# A nanobody against a PadR family regulator

The target was a PadR family transcriptional regulator from Gemmatimonadota, possibly just one domain of the protein. Its site combined helical surfaces with neighboring loops bearing histidines and arginines. The binder was a nanobody, numbered here sequentially along its chain. All structures and binding effects came from computational prediction, not from experiments.

Target sequence: MTALAPRDLLILAVLADGPSHGYGIIKAVEDRSEHDVLLDPANLYRCLRRMSADGWIDEVEARTGDDRRRTYRITAKGRAILRHEARRLESLLRGLRPSLAGQKR

Starting nanobody: EVQLVESGGGLVQTGGSLRLSCTASGSISDLVWMGWYRQVPGTQYELVAGINNGGRTKYEDSVKGRFTISRDNAKNTLYLQMNSLKPEDTGMYYCAGMDRPTQDLSWGQGTQVTVSS

Predicted starting complex, target first:
């Protein structure tokens, strides 16, 4: 299992909340990270192409006639990746707490 | 499809200034995001500065305080004012824009900036 870069984790987390357009993902990632993770469109689309090729997300064709924006959604595989990473991070945080609290461990 | 054309690049001495311009074929008010990227040969494009349609700006750390991105909707033009230029600012500079209807990213052809010692 490969650890996710923080940007990839945030993109998947945003899409786990629901399908979104490219610029919508940028705004949500920035808001969710309190603007600590900055995401420009070129970098976003590079990440989305990689995630789509890996089967973690799909493009969804717009249903309305005037909405030509590409919408992305997380797949079952992408949700499994996200859950696995969340468990890994929880384990890392549990291991760090004794070190951060000092020698009481 | 939005067409973007950059201008204003050139050769300048260290400490000098340049102003890059990017003119769009359509209205830039229809772009939800615009930005300037630069490329060192053999590498990926890196964001230099970006601006959204609400006027919020972002800058790469190495250019903060020296570069200013702005746009003039009346002239349909995006600008990058580059002050206190350094040799490491040398590169090909590209304008990019994200259009509202498709959210596709369009790119200009680039303009060369060379900063000599």
């Amino acid at each position: 299992m490969t650890a996710l870069a923080p940007r990839d984790l945030l993109i998947l987390a945003v899409l786990a909340d629901g399908p979104s357009h490219g610029y919508g993902i940028i705004k949500a990632v920035e808001d969710r990270s309190e603007h600590d993770v900055l995401l420009d469109p070129a970098n976003l689309y590079r990440c989305l192409r990689r995630m789509s090729a890996d089967g973690w997300i799909d493009e969804v064709e717009a249903r309305t006639g005037d909405d030509r924006r590409r919408t992305y959604r997380i797949t079952a595989k992408g949700r499994a990746i996200l859950r696995h990473e969340a468990r890994r991070l929880e384990s890392l945080l549990r291991g760090l707490r004794p070190s951060l609290a000092g020698q009481k461990r | 499809e939005v067409q973007l054309v950059e201008s204003g690049g050139g050769l300048v001495q260290t400490g000098g200034s340049l102003r890059l311009s990017c003119t769009a074929s359509g209205s830039i008010s229809d772009l939800v995001w615009m930005g300037w990227y630069r490329q060192v040969p053999g590498t990926q494009y890196e964001l230099v500065a970006g601006i959204n349609n609400g006027g919020r700006t972002k800058y790469e750390d190495s250019v903060k305080g020296r570069f200013t991105i702005s746009r003039d909707n009346a002239k349909n033009t995006l600008y990058l004012q580059m002050n206190s230029l350094k040799p490491e600012d040398t590169g090909m500079y590209y304008c990019a824009g994200m259009d509202r209807p498709t959210q596709d990213l369009s790119w200009g052809q680039g303009t060369q900036v060379t900063v000599s010692s």

Each candidate was compared with the parent sequence, the best design up to that point.

## The CDR2 edge and the CDR3 loop

In this binder, K58L was predicted not to alter binding. The CDR2 lysine had formed a salt bridge with target E30, whereas leucine rested against target L38. Either the ion pair was worth little or the nonpolar contact compensated. The parent sequence was retained.

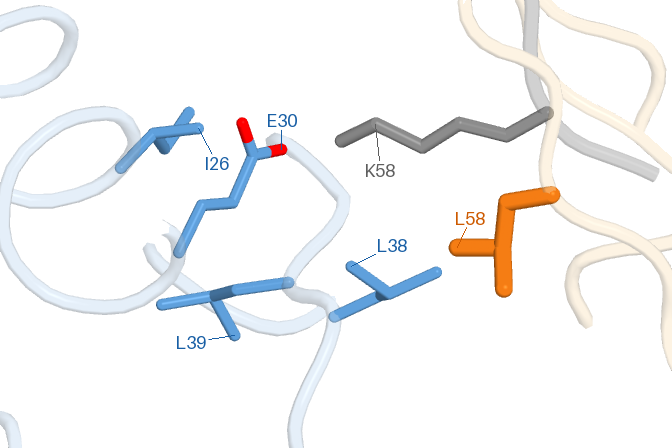
K58L beside target E30 and L38, with the old side chain gray, the new one orange and target residues blue. In every panel, a dashed line is a polar contact in that particular model; some don't hold up in repeat predictions, and the text doesn't count them.

With L105I, predicted affinity stayed about where it was. This CDR3 position still covered target P41 and A42 and now reached Y45, while binder T102 lost contact with target R68. Isoleucine seemed an equivalent fit for this nonpolar patch and was not adopted.

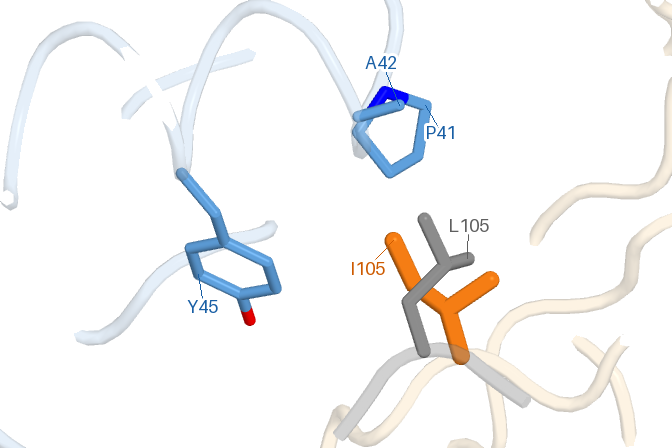
L105I with target P41, A42 and Y45.

The L105N candidate was predicted to bind far more weakly than the parent sequence, and no reliable pose emerged. Asparagine is close to leucine in size, so the likely problem was a polar amide against target P41 and A42, whose side chains offer no hydrogen bonds.

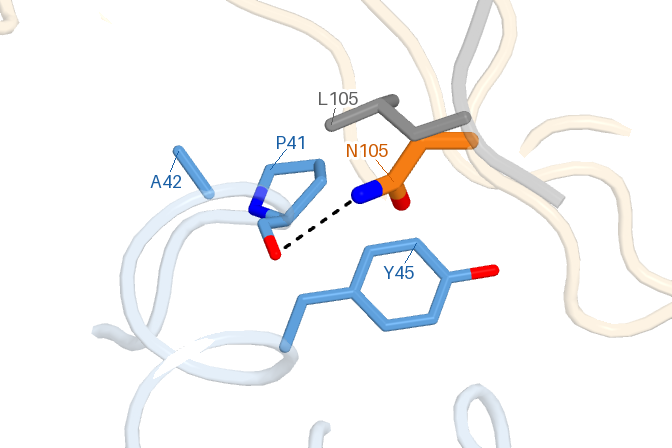
L105N with target P41, A42 and Y45.

The expected effect of M98T on affinity was strongly detrimental. The CDR3 methionine had lain against target Y23, P41 and Y45, and the variant could not be placed with confidence. Threonine was probably too short and polar to span those rings.

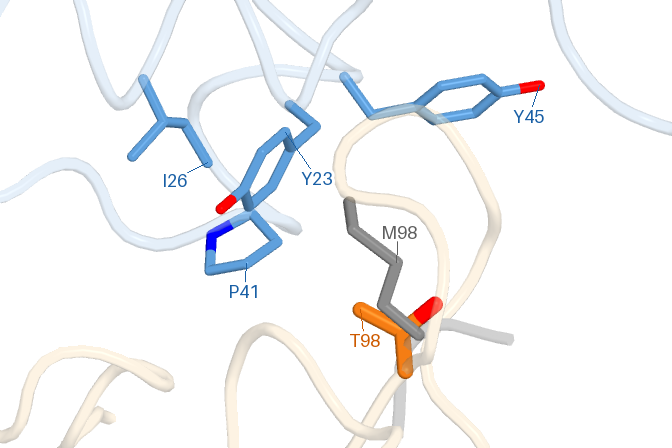
M98T among target Y23, P41 and Y45.

When T102Q was modeled, the complex was greatly destabilized and its arrangement became uncertain. The CDR3 threonine had leaned on target R68, but L105I had lost that contact harmlessly. Perhaps the longer glutamine crowded the site or changed the loop's shape.

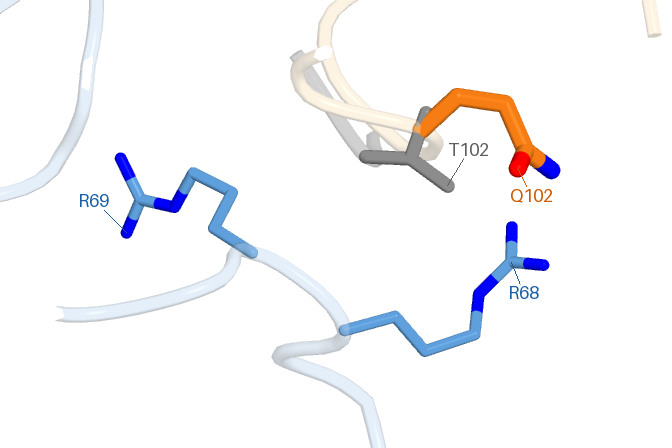
T102Q laid onto the earlier pose, near target R68 and R69.

L105F was predicted to reduce binding sharply, and it left no trustworthy pose. Since both leucine and isoleucine had fitted against target P41 and A42, the aromatic ring was probably the wrong size or shape.

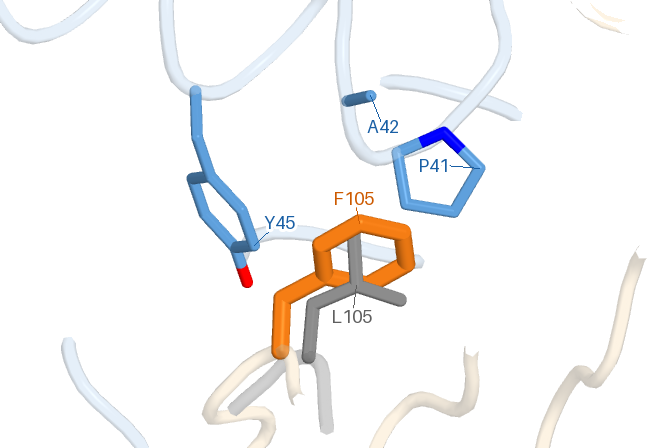
L105F with target P41, A42 and Y45.

## Across the CDR surface

With N52Y+R100H+T102V, predicted affinity fell steeply. N52 in CDR2 had only grazed target Y23, R100 in CDR3 had grazed R69, and T102 had contacted R68. With no dependable pose and three simultaneous substitutions, the cause could not be assigned.

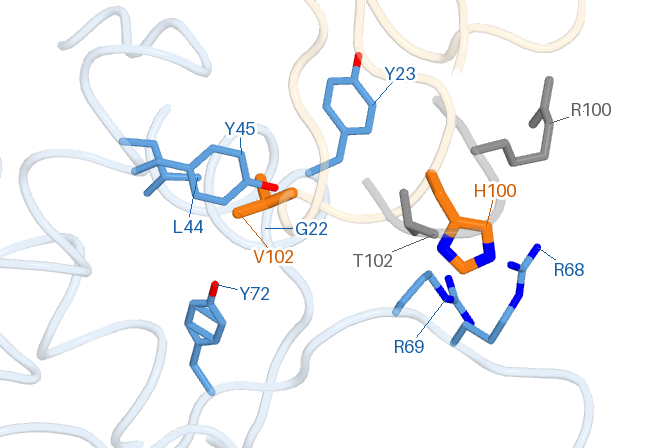
T102V and R100H laid onto the earlier pose, near target Y23, R68 and R69.

The L31F+G54R+L105I candidate was predicted to bind about as strongly as the parent sequence and was not kept. Positions 31 in CDR1 and 54 in CDR2 made no persistent target contact before or after, which probably explained their tolerance. Binder I105 again added target Y45, and binder M98 gained target G22.

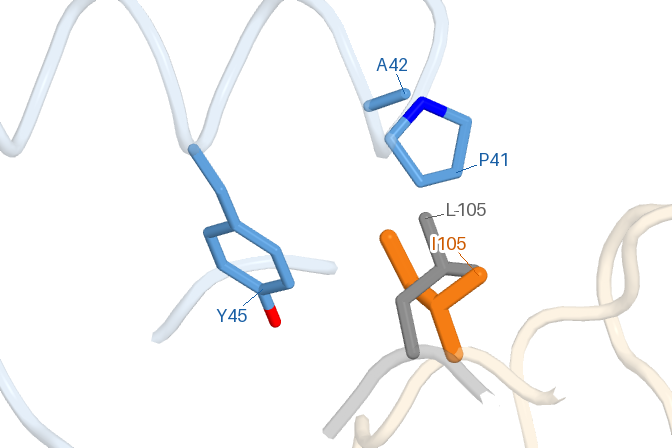
L105I with target P41, A42 and Y45.

For V32Y+W33L+R56Q, the computed effect on affinity was severely detrimental. In CDR1, V32 had met target Y23 and W33 had covered P41, while R56 in CDR2 had hydrogen-bonded to target H35. The variant had no convincing pose, and crowding at 32, lost aromatic surface at 33 or shorter reach at 56 could each have contributed.

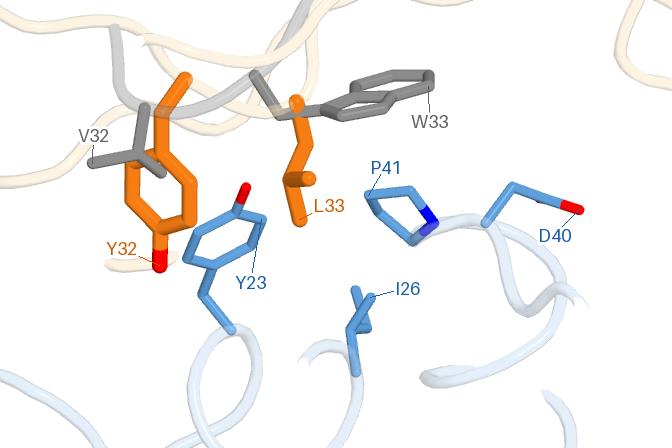
W33L and V32Y laid onto the earlier pose, near target Y23 and P41.

## Around target Y23 and the arginine loop

When V32I was modeled, the complex was stabilized. Both side chains contacted only target Y23, so no new partner explained the gain; isoleucine's extra carbon may simply have covered the ring better. This candidate became the parent sequence.

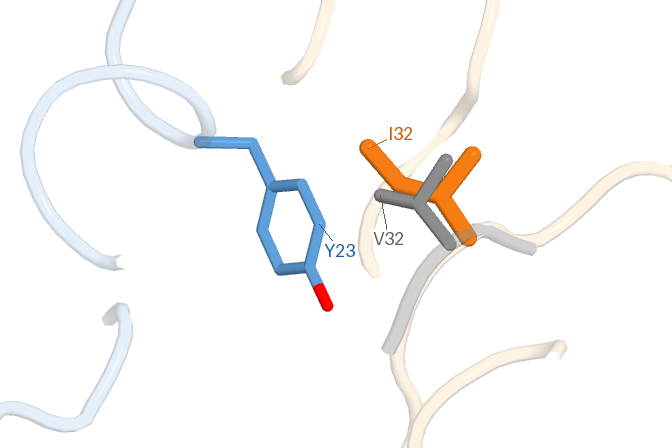
V32I against target Y23.

In this background, Q103N was predicted to reduce binding drastically. The CDR3 glutamine had nestled against target H21, Y23 and R69 and hydrogen-bonded to the backbone of G22 and Y23. With asparagine, only the bond from its own backbone to target Y45 survived. The shorter amide apparently fell short of its partners in this version of the loop.

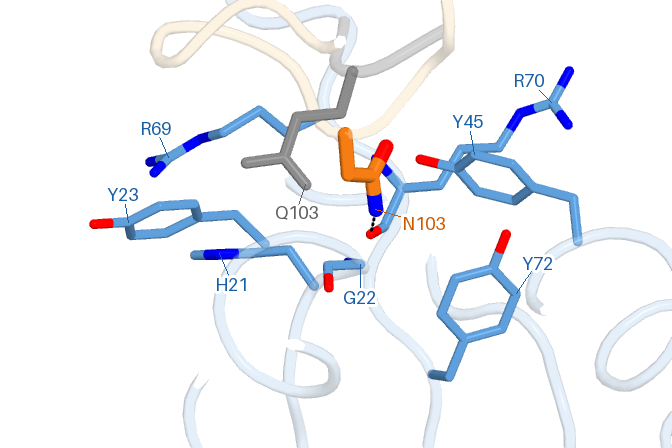
Q103N among target H21, G22, Y23, Y45 and R69.

With I32Y+P101V+L105F, predicted affinity dropped heavily. The pose shifted, and binder Y32 now touched target Y23, I26 and K27 and hydrogen-bonded to E30. CDR3 position 101 remained marginal, brushing target R69 but no longer R68, and F105 kept P41 and A42.

Binder W33 and R56 gained contacts, but framework Y37 lost its hydrogen bond to the backbone of target A42, and binder K58 lost its salt bridge. New contacts evidently did not guarantee a better fit. L105F, already damaging alone, was one suspect.

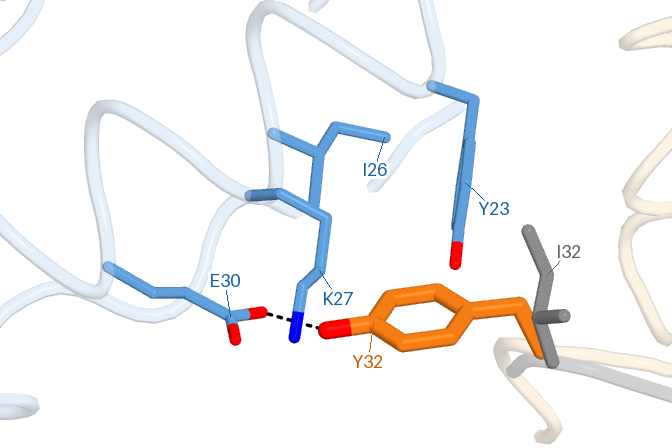
I32Y with target Y23, I26, K27 and E30, the old binder laid onto the new pose.

The K58R+P101E+Q103N candidate was predicted to bind more strongly than the parent sequence, and replaced it. Binder R58 exchanged the salt bridge with target E30 for contact with L38. Where proline had hardly reached the target's arginines, E101 lay along R68 and formed a salt bridge with it.

Binder N103 now hydrogen-bonded to target H21 and the backbone of G22 and Y23, touched R69, and kept its backbone bond to Y45. Because Q103N alone had done so poorly, its companions must have changed its setting. Replacing the rigid proline may have let the loop settle closer, although neither companion was tested separately.

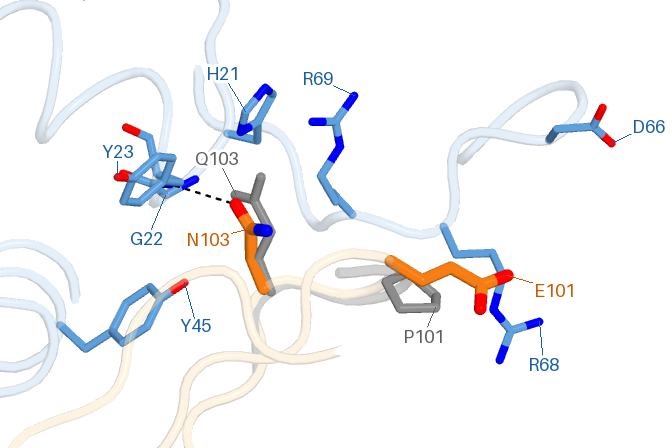
Q103N and P101E near target H21, G22, Y23, R68 and R69.

The expected effect of I32T on affinity was detrimental. Threonine still touched target Y23, but binder E101 lost its salt bridge to target R68. A smaller, more polar side chain probably covered the ring less well, consistent with isoleucine's advantage over valine. Isoleucine stayed.

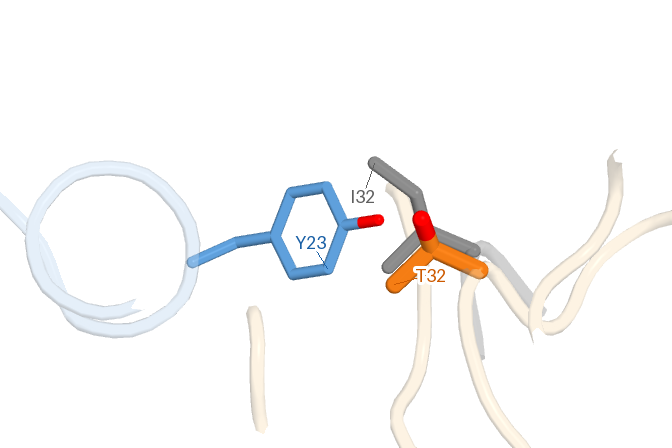
I32T against target Y23.

## CDR2 and the base of CDR3

When R58I+D104K+L105F was modeled, the complex was markedly destabilized. Binder I58 kept target L38, but K104 lost the aspartate's faint contact with target R70, as might be expected of like charges. F105 held target P41 and A42 but gave up Y45, while binder W33 gained target D40. Both the charge reversal and the phenylalanine were plausible causes.

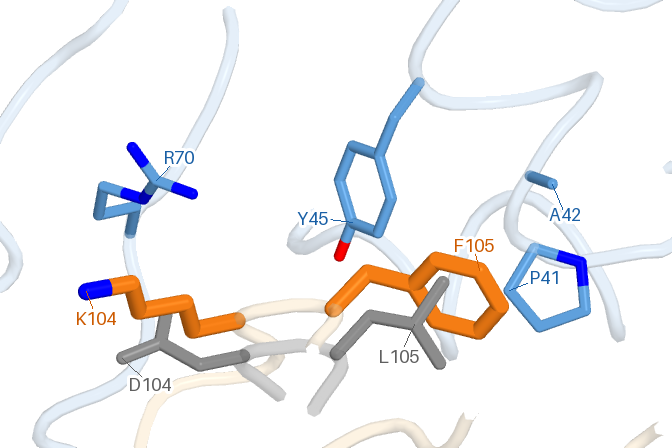
L105F and D104K with target P41, A42, Y45 and R70.

In this binder, N53S was predicted to leave binding essentially unchanged. Neither side chain at this CDR2 position engaged the target consistently, and the substitution was not adopted.

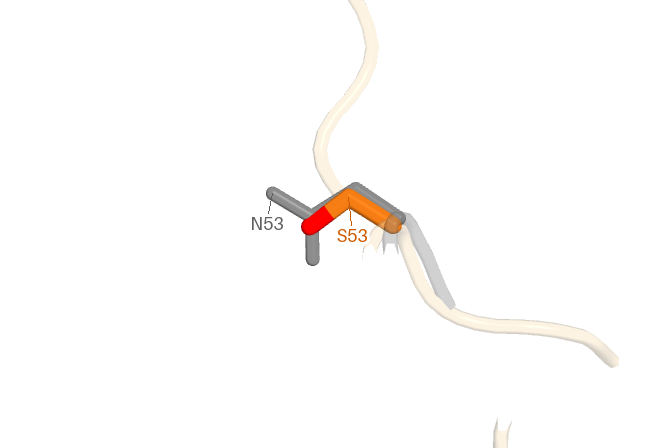
N53S, with no target residue close enough to be drawn.

## What the target wants

The best design carried V32I+K58R+P101E+Q103N. It was predicted to bind far better than the starting nanobody, with moderate confidence in the modeled interface.

Final nanobody: EVQLVESGGGLVQTGGSLRLSCTASGSISDLIWMGWYRQVPGTQYELVAGINNGGRTRYEDSVKGRFTISRDNAKNTLYLQMNSLKPEDTGMYYCAGMDRETNDLSWGQGTQVTVSS

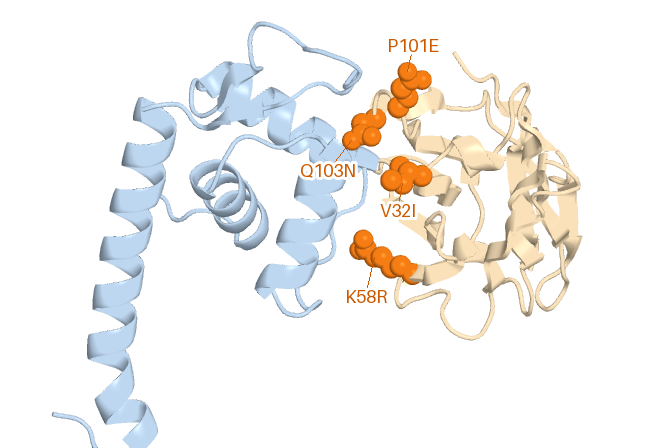
The final complex, with the target pale blue, the binder pale orange and the side chains that differ from the start as orange spheres.

The predictions favored nonpolar cover for target Y23, P41, A42 and Y45: isoleucine at binder position 32, methionine at 98, and leucine or isoleucine at 105. Binder W33 covered target P41, and framework Y37, L47 and W107 lay against target D40 or A42, though none was varied alone.

At the target's loops, the models favored binder T102 and E101 beside R68, and an amide at 103 bonded to the backbone of G22 and Y23. Asparagine served there only alongside E101 and R58. Position 58 did not appear to need its salt bridge, and 31, 53 and 54 tolerated the changes tried.

The predictions argued against threonine at 32 or 98, glutamine at 102, and asparagine or phenylalanine at 105. Tyrosine at 32 and lysine at 104 appeared only in unfavorable combinations, so they remained suspects.